Side-chain variants of a minibinder against an M23 peptidase domain protein

The target is a peptidase M23 domain-containing protein from Actinomycetes.

Target sequence: MLPAPGTHVVRAFEPPPQPWSAGHRGVDLAVVPGGPVVAPQAGVVAFAGDVAGRGVVTVRHDDGLTSSLEPVRPSVAVGTRVARGAGVGVVDAAGHCAPVTCLHWGVRTAPTRYVDPLSLVGPAGPVVLLPG

Starting minibinder: QIYDYELAQLFFDSAIALAEISDEVKRKGFKKGHKKKAKEIIDEMLKALAKHPKERKELEKKAKKVIKKGSKDLAKELLNVAYDFLKKHFQ

This is the structural model for those sequences.
């Protein structure tokens, strides 16, 4: 599931086309500071704390993938088992989308190998189409 | 300053991975696999600096010094190297 309620992708996963090109090793999600952050899949919190001035939570999922979520003010400790959708913190101010706020969600198969996080987003709930 | 967004994000994520190892050592005790993983992370960071040879040599020198020391806290010490590098080159 997306790691924030009622959100949408504002920047997609973009593997760099050339070695020097800007790329995107995750997705950025529309959020507001203080908004809830949840586990996108069940797992164990592998890290919760500050990295280079940004709050980060990572979840090692049961399938071996690891989600990284930033900027997050954590509400969970390392070693906590979390279900899909369990709270892991709140959106902290100013991440890499500054001056606007976004939640960056990266998914790793290995320390430097990334996959599209949307591969973790299944048909988990009904799609409701409302007449315009 | 390095103005490569992809490289900055790789380094940030590598620091996260080193921090995860350091915290696991603190909580569960040191194991040989921790040193191997920490070294692999730093090696990938060095590979990513292929287009920045001055900065690559700087990181390599600092990382080699920590690795030669052989501390049980290798992941934490490499994390500190990564933090200092991020602050110096990517702000």
């Amino acid at each position: 599931m997306l790691p924030a309620p009622g959100t949408h992708v504002v920047r997609a996963f973009e593997p760099p086309p050339q070695p020097w090109s800007a790329g995107h090793r995750g997705v950025d999600l529309a959020v507001v500071p203080g908004g809830p952050v949840v586990a996108p899949q069940a797992g164990v919190v592998a890290f919760a704390g500050d990295v280079a001035g940004r709050g980060v939570v990572t979840v090692r999922h049961d399938d071996g993938l690891t989600s990284s979520l930033e900027p997050v003010r954590p509400s969970v400790a390392v070693g906590t088992r979390v279900a899909r959708g369990a709270g892991v913190g709140v959106v902290d101010a100013a991440g890499h989308c500054a001056p606007v706020t976004c939640l960056h969600w990266g998914v790793r198969t290995a320390p430097t190998r990334y996959v599209d996080p949307l591969s973790l987003v299944g048909p988990a709930g009904p799609v409701v189409l409302l007449p315009g | 300053q390095i103005y490569d967004y992809e490289l900055a994000q790789l380094f940030f994520d590598s620091a996260i991975a080193l921090a995860e190892i350091s915290d696991e050592v603190k909580r569960k005790g040191f194991k040989k696999g921790h040193k191997k993983k920490a070294k692999e992370i730093i090696d990938e960071m060095l590979k990513a600096l292929a287009k920045h040879p001055k900065e690559r040599k700087e990181l390599e020198k600092k990382a080699k010094k920590v690795i030669k020391k052989g501390s049980k806290d290798l992941a934490k010490e490499l994390l500190n190297v990564a933090y200092d590098f991020l602050k110096k080159h990517f702000q």

All structures and effects on binding are computed, not measured, and reflect a prediction model's assessment of the interface.

Step 1 makes F12W in binder helix 1, where Phe12 rests against target Val51, Ala52, Arg54, Val56 and Glu70. The mutation is computed to be unfavorable and is dropped. Trp12 meets the same residues, and binder Gln9 gains a hydrogen bond to target His104, so the contacts do not explain the loss. The larger indole may simply fit less well.

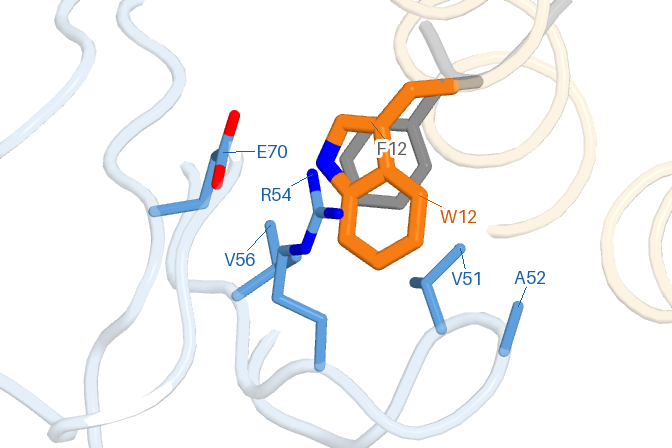
F12W, with the old side chain in gray, the new one in orange, and target Val51, Ala52, Arg54, Val56 and Glu70 in blue. Here and below, any dashes link polar atoms that lie close in one sampled model; the text follows the consensus of the predictions, so the two can differ.

Step 2, L7A, shortens a helix 1 leucine that has no consistent contact with the target. The computed effect is neutral, and Leu7 stays. Ala7 is equally unengaged, which suggests that the position contributes little to the interface.

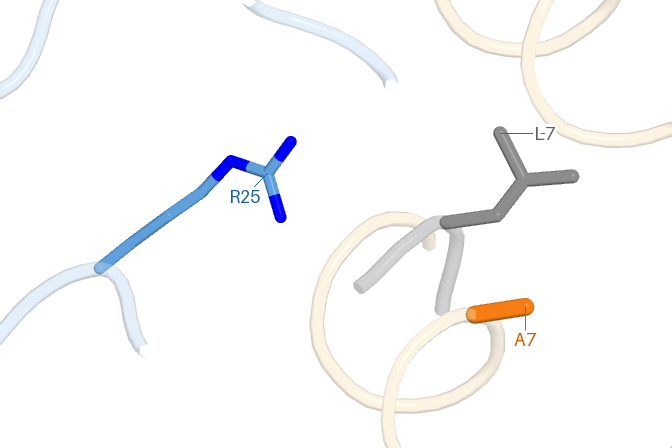
L7A, shown with target Arg25.

In step 3, E20Y replaces a helix 1 glutamate that touches target Ala46, hydrogen-bonds to Thr58 and forms a salt bridge with Arg108. This is computed to be strongly unfavorable, so Glu20 is kept. The variant cannot be placed reliably on the target, probably because tyrosine removes the charge that pairs with Arg108 while adding bulk.

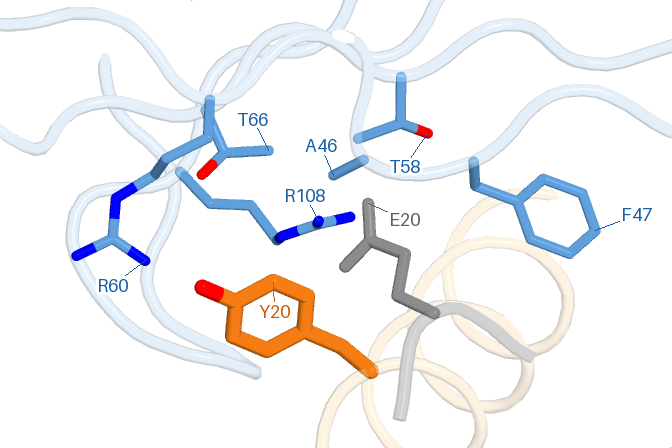
E20Y among target Ala46, Phe47, Thr58 and Arg108.

Step 4 tries E20W at the same glutamate, the partner of target Thr58 and Arg108. It too is computed to be strongly unfavorable and is discarded. No dependable bound arrangement emerges, and a large neutral indole presumably cannot stand in for the carboxylate.

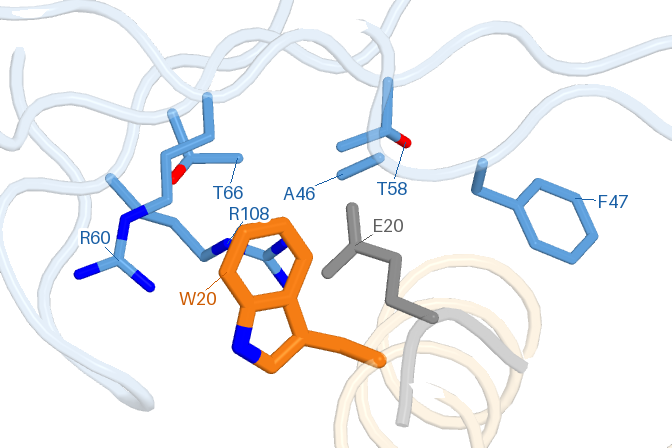
E20W with target Ala46, Thr58, Arg60 and Arg108.

Step 5 introduces I16Q in helix 1, where Ile16 lies against target Val51 and Val56. The change is computed to be unfavorable, and Ile16 remains. The binder's placement becomes uncertain, plausibly because a polar amide is a poor partner for two valines.

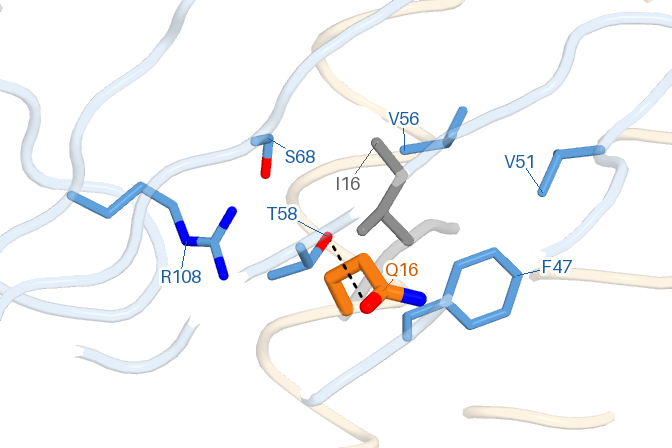
I16Q near target Phe47, Val51 and Val56.

In step 6, E20F puts phenylalanine in place of the glutamate that contacts target Ala46, Thr58 and Arg108. The computed effect is strongly unfavorable, leaving the starting sequence as the working design. The model finds no convincing way to seat this variant, whose ring can supply neither the hydrogen bond nor the salt bridge.

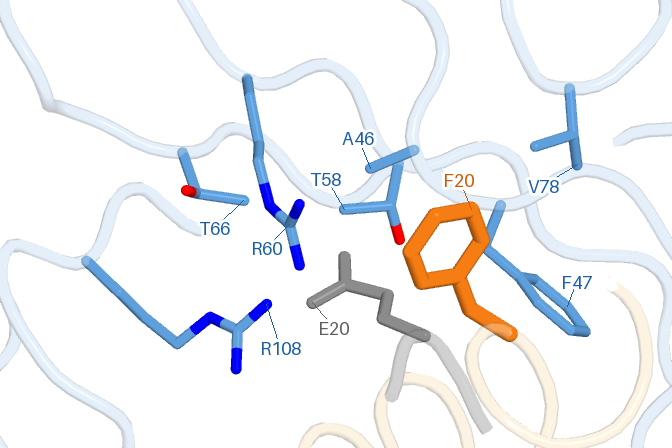
E20F beside target Ala46, Phe47, Thr58 and Arg108.

Step 7, A17V, enlarges a helix 1 alanine that only grazes target Arg108 and Pro111. It is computed to be strongly favorable and enters the working design. Val17 packs against both residues, and its extra methyl groups probably fill a gap. Elsewhere, binder Gln9, Asp23 and Lys37 gain contacts with target His96, Phe47 and Pro111, respectively, while binder Asp13 leaves target Tyr114.

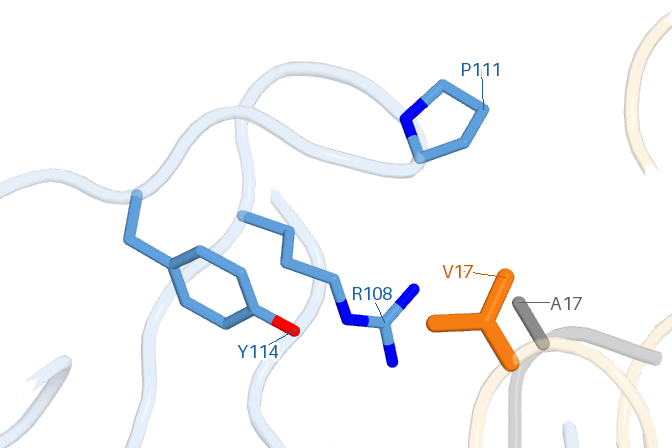
A17V with target Arg108, Pro111 and Tyr114.

Step 8 makes E44V in helix 2, where Glu44 touches target Thr112. The mutation is computed to be favorable and is carried forward. Val44 retains Thr112 and adds target Pro19 and Trp20. The rings of these loop residues likely suit a compact nonpolar neighbor better than a carboxylate.

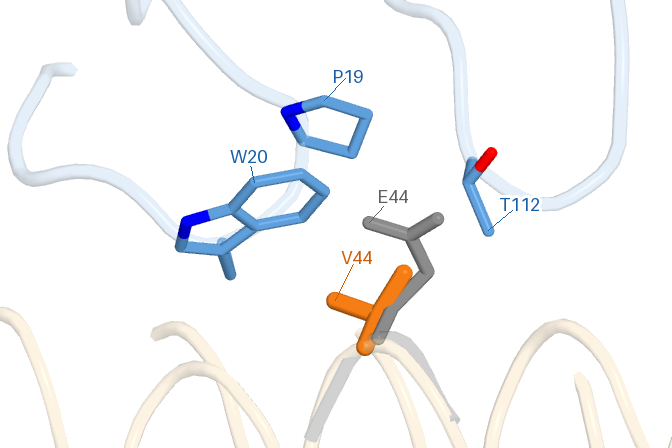
E44V beside target Pro19, Trp20 and Thr112.

Step 9 is Q9S in helix 1. In the working design, Gln9 lies against target His96 and hydrogen-bonds to it, Arg54 and Glu70. The change is computed to make little difference and is not adopted. Ser9 only brushes His96, so the modelled hydrogen bonds may bring little net benefit, as often happens when water competes for polar groups.

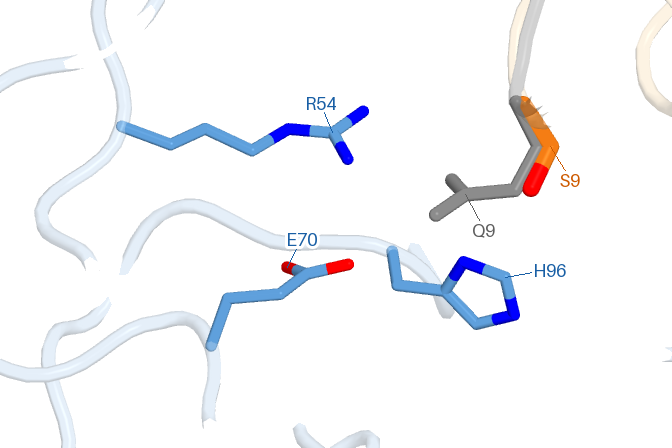
Q9S with target Arg54, Glu70 and His96.

In step 10, I16Y replaces the isoleucine that sits on target Val51 and Val56. This is computed to be unfavorable, and the isoleucine stays. Tyr16 keeps both contacts and also reaches target Ser68, so lost contact is not the explanation. Together with I16Q, the result suggests a preference for a medium-sized, wholly nonpolar side chain.

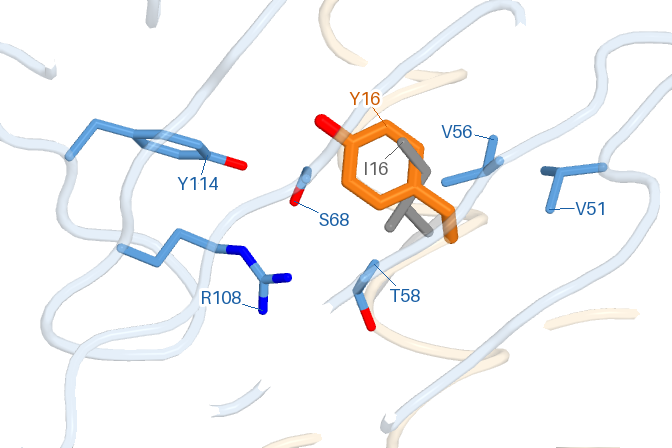
I16Y among target Val51, Val56 and Ser68.

Step 11 combines A15Q/E20F in helix 1. Ala15 has marginal contact with target Val51, while Glu20 engages target Ala46, Thr58 and Arg108. The pair is computed to be strongly unfavorable, and neither mutation is kept. Gln15 skims target Val51 and Ala52, and Phe20 retains only Ala46. Losing the glutamate's polar interactions is the likely cause, given E20F alone in step 6, but the effect of A15Q is unresolved.

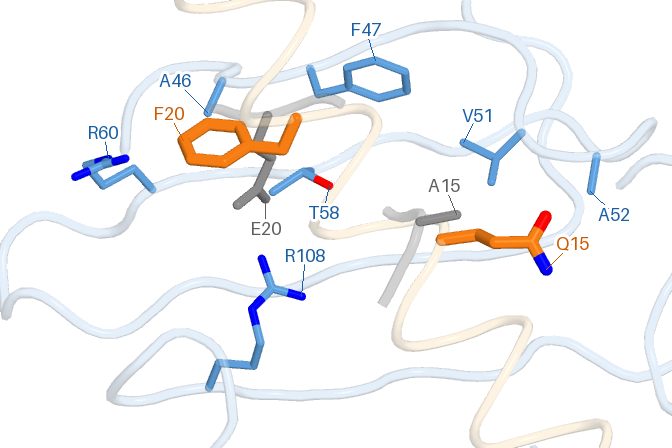
A15Q/E20F with target Ala46, Val51, Ala52, Thr58 and Arg108.

Step 12, K47L, alters a helix 2 lysine that leans on target Trp20. It is computed to be neutral, so Lys47 remains. Leu47 touches the same tryptophan, suggesting that the lysine's hydrocarbon stretch already serves about as well.

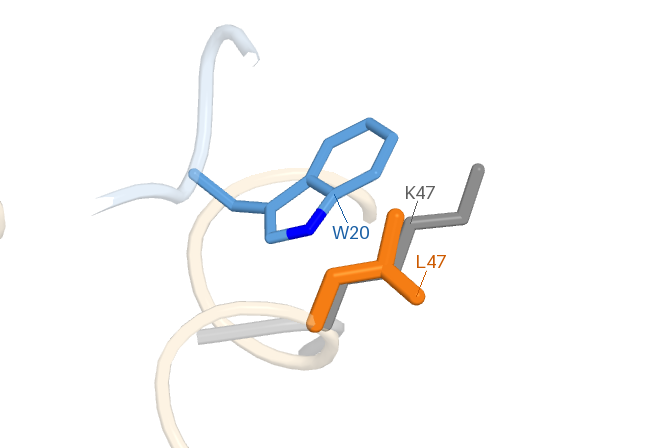
K47L next to target Trp20.

Step 13 makes E20S, shortening the side chain that bonds to target Thr58 and Arg108. The computed effect is unfavorable, and Glu20 is retained. Ser20 comes only loosely into contact with target Phe47, Thr58 and Arg108. Since a small residue also falls short, bulk alone is unlikely to explain the aromatic results, and the carboxylate itself appears to matter.

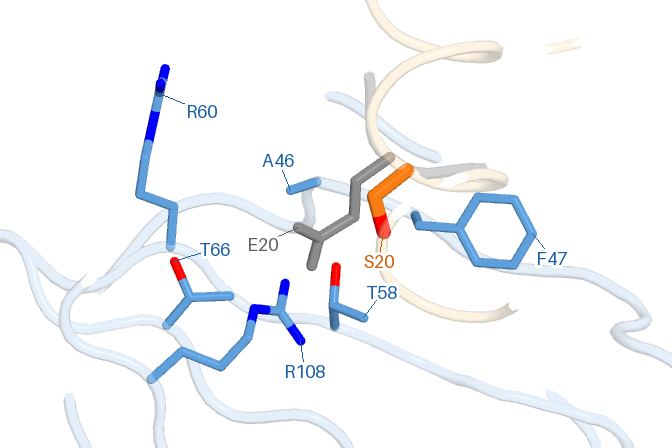
E20S near target Phe47, Thr58 and Arg108.

Step 14 pairs A15L/D23A in helix 1, where Ala15 scarcely reaches target Val51 and Asp23 rests on target Phe47. The combination is computed to be favorable, and both mutations join the working design. Leu15 settles against Val51, which binder Tyr83 no longer contacts. Ala23 lightly touches target Ala46, Phe47 and Val78, and binder Arg27 gains target Gly79. Better nonpolar packing or the removal of a charge beside Phe47 could be responsible, but neither mutation is tested alone.

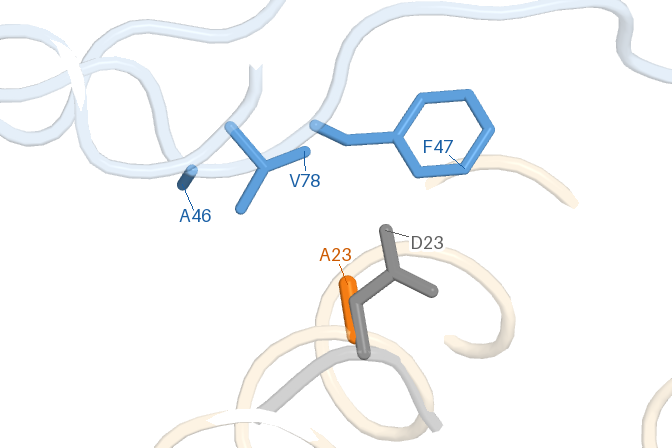
The D23A mutation with target Ala46, Phe47 and Val78.

In step 15, A48G removes a helix 2 methyl group that contacts target Trp20. The computed result is essentially unchanged, and Ala48 stays. Gly48 hardly meets Trp20, and binder Leu10 loses its contact with target Arg25, so neither contact seems decisive.

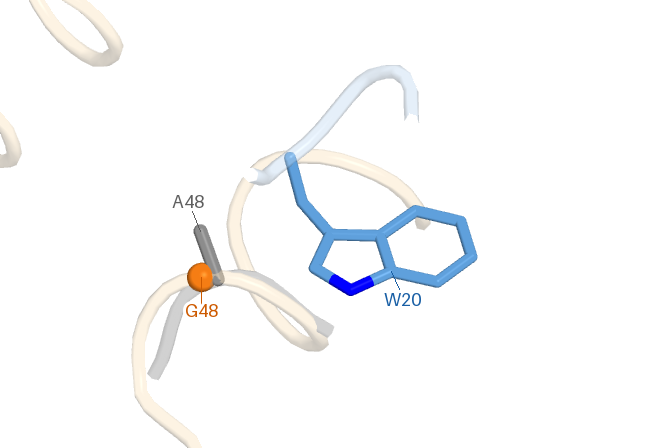
A48G beside target Trp20.

Step 16 makes V17F/E40D. Val17 sits against target Arg108 and Pro111, while Glu40, in helix 2, just reaches target Pro111 and Thr112. The pair is computed to be unfavorable and is set aside. Phe17 keeps only Pro111, Asp40 has no persistent contact, and binder Asp13 comes near the like-charged target Glu70. The ring may be too large for the space valine fills, although the two mutations cannot be separated.

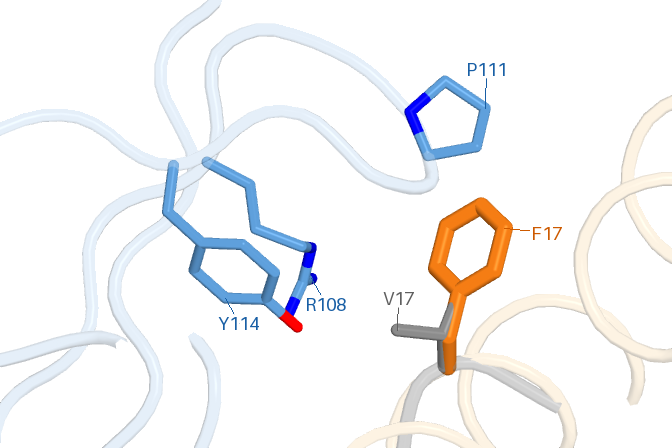
The V17F mutation with target Arg108, Pro111 and Tyr114.

The best design of the series is that of step 14. It carries A15L/A17V/D23A/E44V, a combination computed to be strongly favorable relative to the start, and its interface is predicted with confidence.

Final minibinder: QIYDYELAQLFFDSLIVLAEISAEVKRKGFKKGHKKKAKEIIDVMLKALAKHPKERKELEKKAKKVIKKGSKDLAKELLNVAYDFLKKHFQ

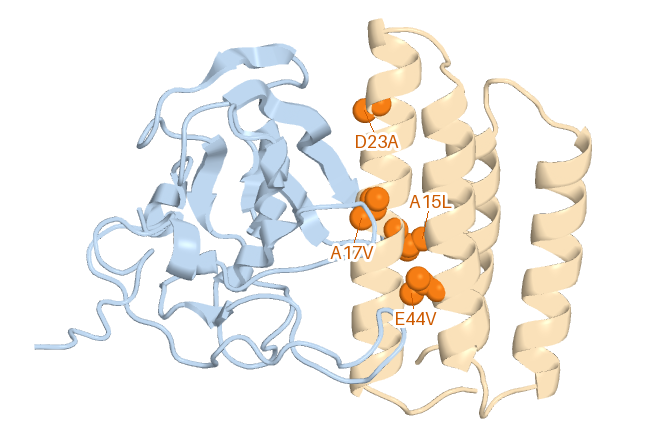
The final complex, with the target in pale blue, the binder in pale orange, and side chains that differ from the start as orange spheres.

The predictions favor a binder whose helix 1 carries most of the interface, combining a charged anchor with closely fitted nonpolar side chains. Binder position 20 calls for glutamate, which pairs with target Arg108 and Thr58. Aromatic residues there are strongly disfavored, and serine is also worse. Binder Phe12 and Ile16 suit the patch around target Val51 and Val56, where tryptophan at 12 and glutamine or tyrosine at 16 are best avoided. At binder position 17, facing target Arg108 and Pro111, valine is much preferred to alanine, while phenylalanine is disfavored at least alongside E40D. Binder Leu15 and Ala23 are favored as a pair.

On helix 2, the predictions prefer valine to glutamate at position 44, against target Pro19, Trp20 and Thr112. Binder positions 7, 9, 47 and 48 each tolerate the substitution tried. Overall, predicted binding benefits from moderately sized nonpolar side chains where packing is loose, and suffers when the glutamate anchor is lost or a well-packed residue gives way to a larger ring.